# Minibinder substitutions against the endonuclease Vsr

The target is the DNA mismatch endonuclease Vsr from Actinomycetes.

Target sequence: MLGNRNRDTAPELLLRSLVHAAGLRYRVAAKPLPKMRRTADMVFRPVKVAVFIDGCFWHGCPEHFVMPKTNRPYWEDKIGRNVQRDRDTDDRLSEAGWLVLRFWEHLDPEACARTVVDAVTARRQEAAALKRQGRPTLPPGGEGRGAAVS

Starting binder sequence: GLSVHEQILDVIFQLMKTSSDEEAARLIREIAALGPGAARRLREMVYAFDDDEEARRARAWVDAEIPQ

The two are predicted to dock like this:
Amino acid sequence: MLGNRNRDTAPELLLRSLVHAAGLRYRVAAKPLPKMRRTADMVFRPVKVAVFIDGCFWHGCPEHFVMPKTNRPYWEDKIGRNVQRDRDTDDRLSEAGWLVLRFWEHLDPEACARTVVDAVTARRQEAAALKRQGRPTLPPGGEGRGAAVS
Amino acid sequence: GLSVHEQILDVIFQLMKTSSDEEAARLIREIAALGPGAARRLREMVYAFDDDEEARRARAWVDAEIPQ
Repeated sequence: MLGNRNRDTAPELLLRSLVHAAGLRYRVAAKPLPKMRRTADMVFRPVKVAVFIDGCFWHGCPEHFVMPKTNRPYWEDKIGRNVQRDRDTDDRLSEAGWLVLRFWEHLDPEACARTVVDAVTARRQEAAALKRQGRPTLPPGGEGRGAAVS
Repeated sequence: GLSVHEQILDVIFQLMKTSSDEEAARLIREIAALGPGAARRLREMVYAFDDDEEARRARAWVDAEIPQ
């Protein structure tokens, strides 16, 4: 943990460690859709689950975002574009059958890990049941995020 | 004065505007001098930008001045 990049903060590393310890395997910093430029922090491709961990400043957290006192037009534009991009990303992934789990960086990593594990496990069970019935696809992804985009 | 958070934001704004390697290095070293937490936060915030030319340049400057 010491000496890691900023993107490998203790809460993020703990979340990944807990999910890994639960027996789940995932891709880190991968594109859920090959043609989409956005990477997700964790990708469970077989069950189409994408996990995003949003920094409170960059994504406009309702609890922790404070508009800067200087260079306000620049920051309004930058943060506004990030929020719009998050919404577009979530919508496009959901339409492609992905479940999107979007967490604020300030949330408890143990709770986030439980949500991830539960969601992936449920999606695996659902996929297995559909294959026994001859059905080809998981249902469209749902809203697995808190107030990340609001 | 400005909080550490506001100082980091001002440096990021300047990094996005400058073409001077020397100015960028000075700005980044000023943040790093505030402590390893500030340095880590600067890196985190610069890497959160969309991948465009300004962001790539800022990341390269941060990588040069704040090795992991």

All structures and outcomes here are predicted rather than measured, and real binding may differ.

## Step 1: glycine in place of Asp10

Asp10, in the binder's first helix, hydrogen-bonds to the target's Thr70. Glycine here is expected to reduce affinity. The variant cannot be placed reliably on the target, perhaps because glycine both removes the bonding side chain and loosens the helix. The starting sequence remains the working design.

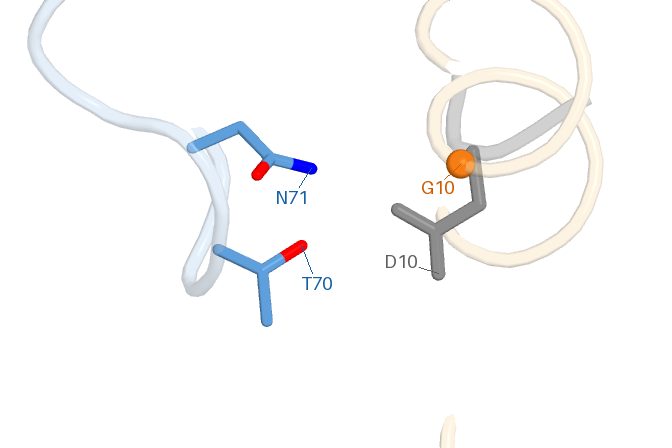
Glycine in place of Asp10 near target Thr70 and Asn71, with the old side chain gray, the new residue orange and the target's residues blue. Dashes in these pictures mark polar contacts in a single prediction; the text follows the consensus of the predictions, so the two can differ.

## Step 2: histidine in place of Arg41

The binder's Arg41, in helix 3, only grazes target Phe57 and Glu105. With histidine, predicted binding is essentially unchanged. The new ring finds no lasting contact, suggesting that the position contributes little, and arginine stays.

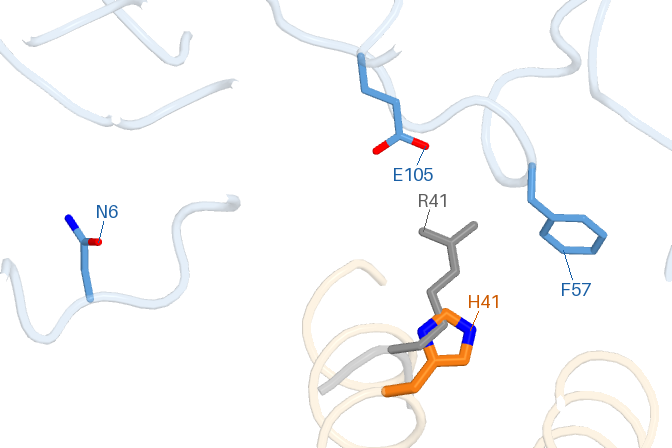
Histidine in place of Arg41, with target Asn6, Phe57 and Glu105.

## Step 3: asparagine in place of Arg40

Its neighbor Arg40 brushes the target's Asn6. The calculation shows no real preference between arginine and asparagine. Asn40 makes no stable contact, although the binder shifts and its Asp10 gains a hydrogen bond to target Asn71. The substitution is not kept.

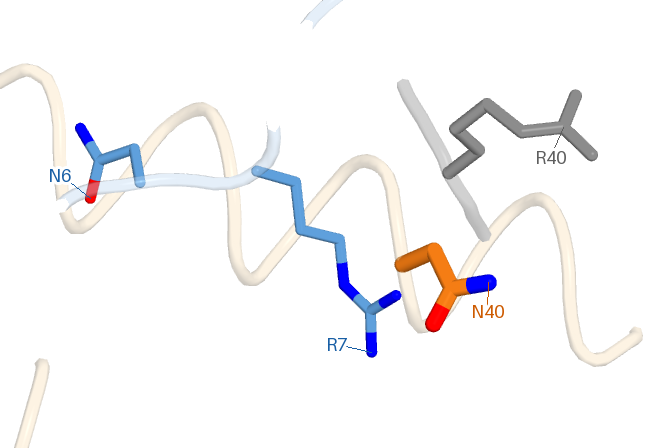
Asparagine in place of Arg40, beside target Asn6 and Arg7.

## Step 4: lysine in place of His5, glutamate in place of Phe13, glutamine in place of Arg41

In binder helix 1, His5 rests on target Phe57, and Phe13 on target Asn71 and Tyr74; Arg41 lies at the margin of the interface. The combination is disfavored by the calculation and dropped. No dependable complex emerges. Trading two packing rings for charged chains may be the cost, but no single substitution can be blamed.

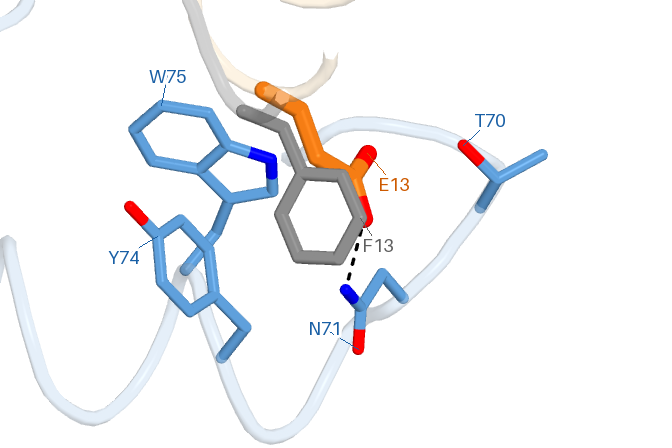
Glutamate in place of Phe13, with target Thr70, Asn71, Tyr74 and Trp75.

## Step 5: phenylalanine in place of Gln68

Gln68, the binder's last residue, scarcely reaches target Asn6. Phenylalanine leaves the modelled interaction about as strong as before. Its ring does not settle against the target, possibly because the chain end is mobile, and glutamine is retained.

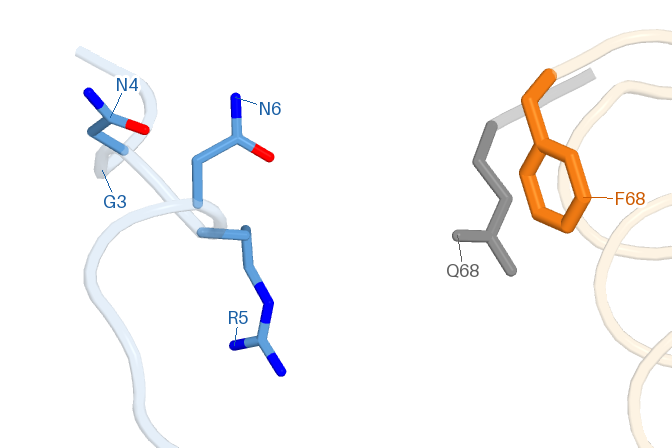
Phenylalanine in place of Gln68, near target Gly3 through Asn6.

## Step 6: asparagine in place of Arg41

This substitution shortens the binder side chain that skims target Phe57 and Glu105. Expected affinity stays about level. Like histidine, asparagine has no steady partner, again suggesting a peripheral position. The working design keeps Arg41.

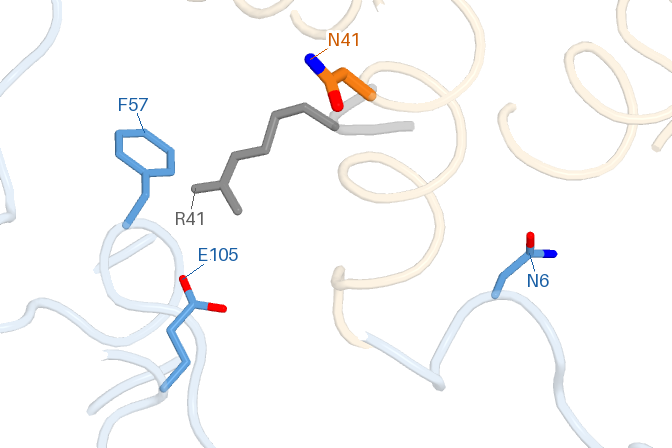
Asparagine in place of Arg41, with target Asn6, Phe57 and Glu105.

## Step 7: aspartate in place of Glu6, glutamate in place of Met16, leucine in place of Met45

In binder helix 1, Glu6 lightly touches target Lys69 and Met16 lies against target Tyr74. Met45, in helix 3, contacts target Phe57 and Trp58, with a backbone hydrogen bond to the latter. Predicted binding is improved, and all three substitutions enter the working design.

Asp6 now rests against Lys69 and hydrogen-bonds to its backbone. Glu16 adds a hydrogen bond to Tyr74 and a salt bridge to target Lys78, while Leu45 keeps the Trp58 contacts. As the binder shifts, its Asp10 bonds to target Asn71 and its Phe49 leaves target Trp75. The added polar pairings plausibly explain the shared gain.

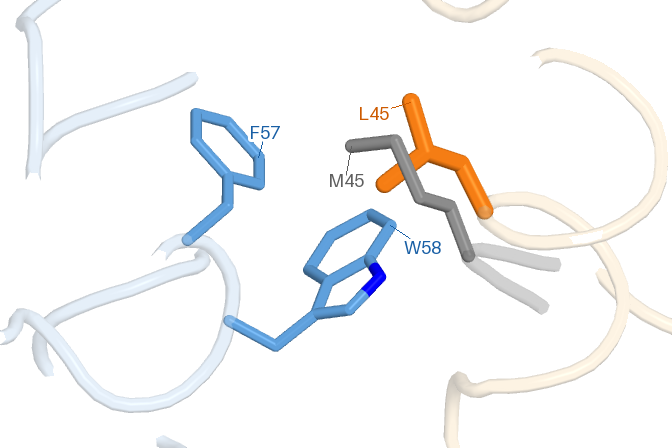
Leucine in place of Met45, beside target Phe57 and Trp58.

## Step 8: leucine in place of Ile12, isoleucine in place of Leu45, histidine in place of Arg59

The binder's Ile12 sits against target Trp75 and its Leu45 against target Trp58, while Arg59, in helix 4, has no regular partner. The modelled interaction gets much weaker, and the set is discarded. No reliable arrangement is found. Altered branching could spoil the fit against the tryptophans, though the individual effects are unresolved.

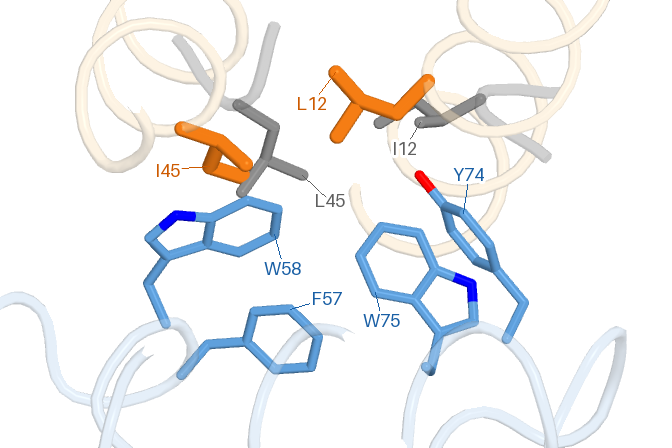
Leucine in place of Ile12 and isoleucine in place of Leu45, with target Phe57, Trp58, Tyr74 and Trp75.

## Step 9: arginine in place of His5, alanine in place of Phe13

Binder His5 leans on target Phe57, and binder Phe13 covers target Asn71 and Tyr74. The pair of substitutions is expected to enhance affinity and is carried forward. With the binder repositioned, Arg5 contacts target Val66 and hydrogen-bonds to its backbone, while Ala13 still touches Asn71 and Tyr74. The new bond is a possible source of the gain.

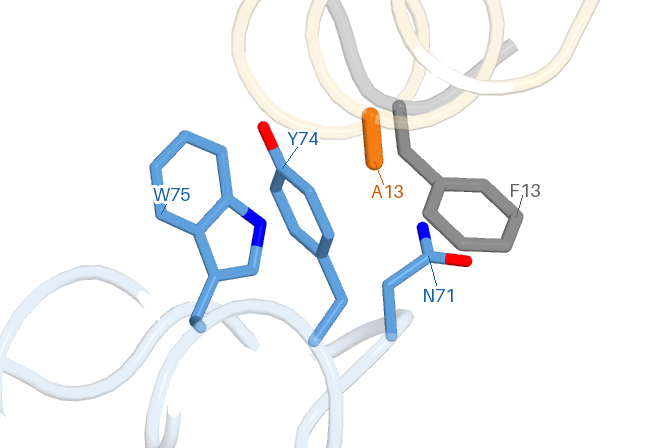
Alanine in place of Phe13, with target Asn71, Tyr74 and Trp75.

## Step 10: phenylalanine in place of Tyr47

Tyr47, in binder helix 3, makes only glancing contact with the target's Arg5. Removing its hydroxyl is favored by the calculation, so Phe47 joins the working design. It has no persistent target contact here, leaving the improvement unexplained.

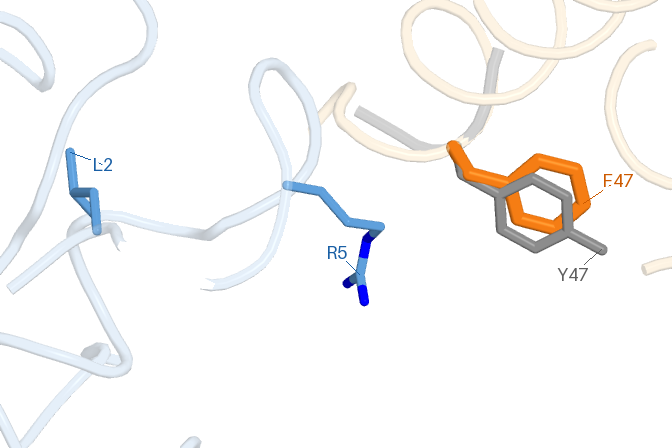
Phenylalanine in place of Tyr47, near target Leu2 and Arg5.

## Step 11: glutamate in place of Ala13, methionine in place of Phe49

Binder Ala13 meets target Asn71 and Tyr74. Phe49, in the loop after helix 3, meets target Trp58, Lys78 and Asn82. Predicted binding is sharply reduced, and the pair is set aside. The binder's placement becomes uncertain. As in step 4, glutamate occupies position 13, hinting that a negative charge suits this largely aromatic patch poorly.

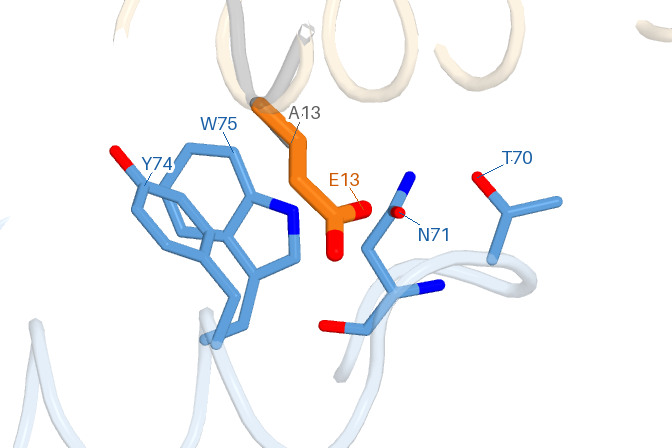
Glutamate in place of Ala13, overlaid on the earlier design's pose, with target Thr70, Asn71, Tyr74 and Trp75.

## Step 12: phenylalanine in place of Ala13

The original ring returns where binder Ala13 faces target Asn71 and Tyr74. Predicted binding is about the same, so alanine stays. Phe13 touches those same residues, and binder Asp52 gains a salt bridge to target Lys78. Bulk alone seems to add little here, which points toward the binder's Arg5 as the useful part of step 9.

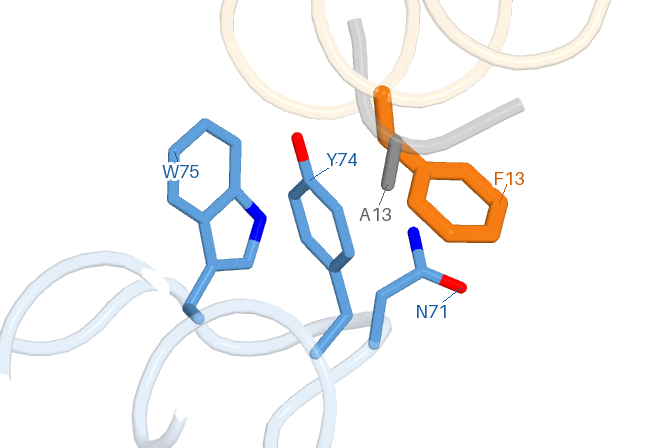
Phenylalanine in place of Ala13, with target Asn71, Tyr74 and Trp75.

## Step 13: phenylalanine in place of Leu9, aspartate in place of Glu16

In binder helix 1, Leu9 nestles among target Phe57, Pro68 and Trp75, while Glu16 engages target Tyr74 and Lys78. The modelled interaction gets weaker, and neither substitution is adopted. Phe9 keeps leucine's partners; Asp16 holds Tyr74 but loses the salt bridge. Either the acid's shorter reach or crowding by the ring could be responsible.

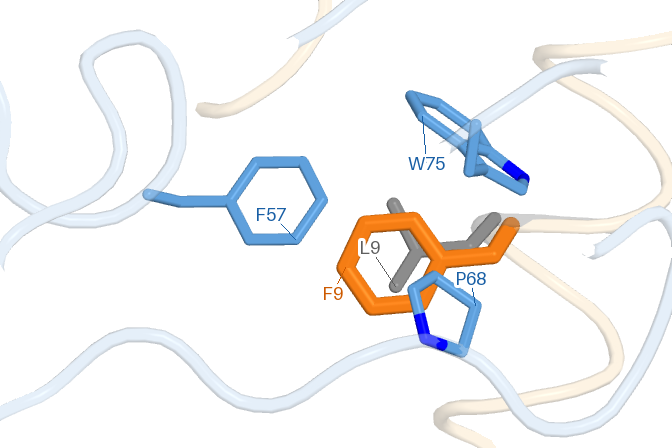
Phenylalanine in place of Leu9, among target Phe57, Pro68 and Trp75.

## Step 14: methionine in place of Phe49

Binder Phe49, which touches target Trp58, Lys78 and Asn82, now changes alone. Methionine is expected to enhance affinity and is kept. It contacts only Trp58, where a flexible chain may fit more comfortably than a rigid ring. This implicates Glu13 in the loss at step 11.

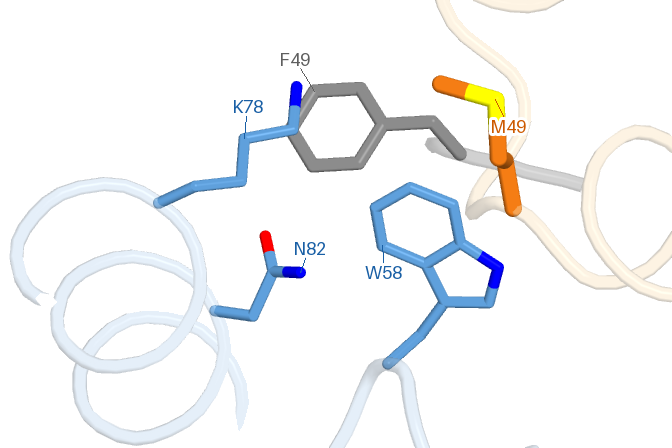
Methionine in place of Phe49, with target Trp58, Lys78 and Asn82.

## Step 15: histidine in place of Arg5, tyrosine in place of Ala13

Binder Arg5 bonds to the backbone of target Val66, and binder Ala13 now touches target Asn71, Tyr74 and Trp75. The calculation favors the variant, which becomes the working design. His5 preserves the Val66 contacts and also rests on target Phe57, while Tyr13 lies against Asn71 and Tyr74. Histidine's ability to pack and bond at once may help, but its effect cannot be separated from tyrosine's.

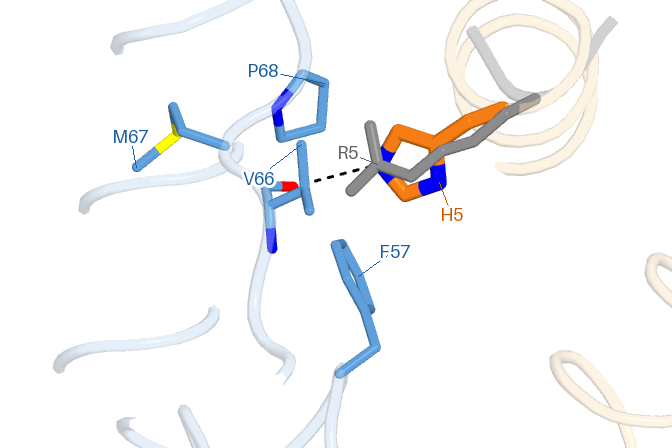
Histidine in place of Arg5, with target Phe57, Val66, Met67 and Pro68.

## Step 16: histidine in place of Asp6, tyrosine in place of Asp50

Binder Asp6 bonds to the backbone of target Lys69. Asp50, in a binder loop, forms salt bridges with target Arg38 and Arg85 and a hydrogen bond with target His59. The pair is expected to reduce affinity greatly and is rejected.

His6 touches target Pro68 and Lys69 without the backbone bond. Tyr50 lies against target His59, Asn82 and Arg85 and bonds to Asp86, but the salt bridges vanish. The binder moves, and its Leu2, Asp10 and Phe47 lose target Thr70, Asn71 and Asn6, respectively. The new packing probably cannot replace the lost polar anchors.

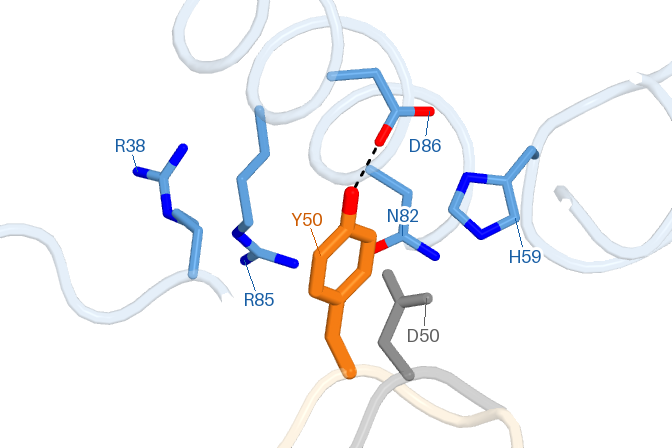
Tyrosine in place of Asp50, with target Arg38, His59, Asn82, Arg85 and Asp86.

## The design combining steps 7, 9, 10, 14 and 15

The working design from step 15 ranks best, with predicted binding far stronger than at the start. It differs from the starting binder by Asp6, Tyr13, Glu16, Leu45, Phe47 and Met49.

Final binder sequence: GLSVHDQILDVIYQLEKTSSDEEAARLIREIAALGPGAARRLRELVFAMDDDEEARRARAWVDAEIPQ

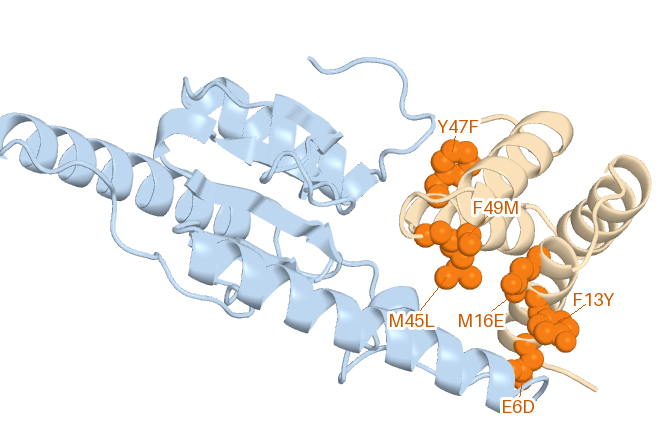
The whole final complex, with the target pale blue, the binder pale orange and side chains that differ from the start as orange spheres.

## What the predictions favor against Vsr

The predictions favor nonaromatic hydrophobic binder residues, Leu9, Ile12, Leu45 and Met49, against the target's Phe57, Trp58 and Trp75. Around them, they favor polar side chains with specific target partners: His5 and Asp6 for the backbone of Val66 and Lys69, Asp10 for Asn71, Glu16 for Tyr74, and Asp50 for Arg38 and Arg85. Binder position 13 accepts alanine or an aromatic ring, and position 47 prefers phenylalanine to tyrosine. The substitutions at 40, 41 and 68 matter little on their own.

The clearest things to avoid in the binder are glycine at 10 and glutamate at 13. Replacing the acids at 6 and 50 with rings, changing the branching at 12 and 45, and enlarging Leu9 while shortening Glu16 are also disfavored, although that evidence comes only from combined substitutions.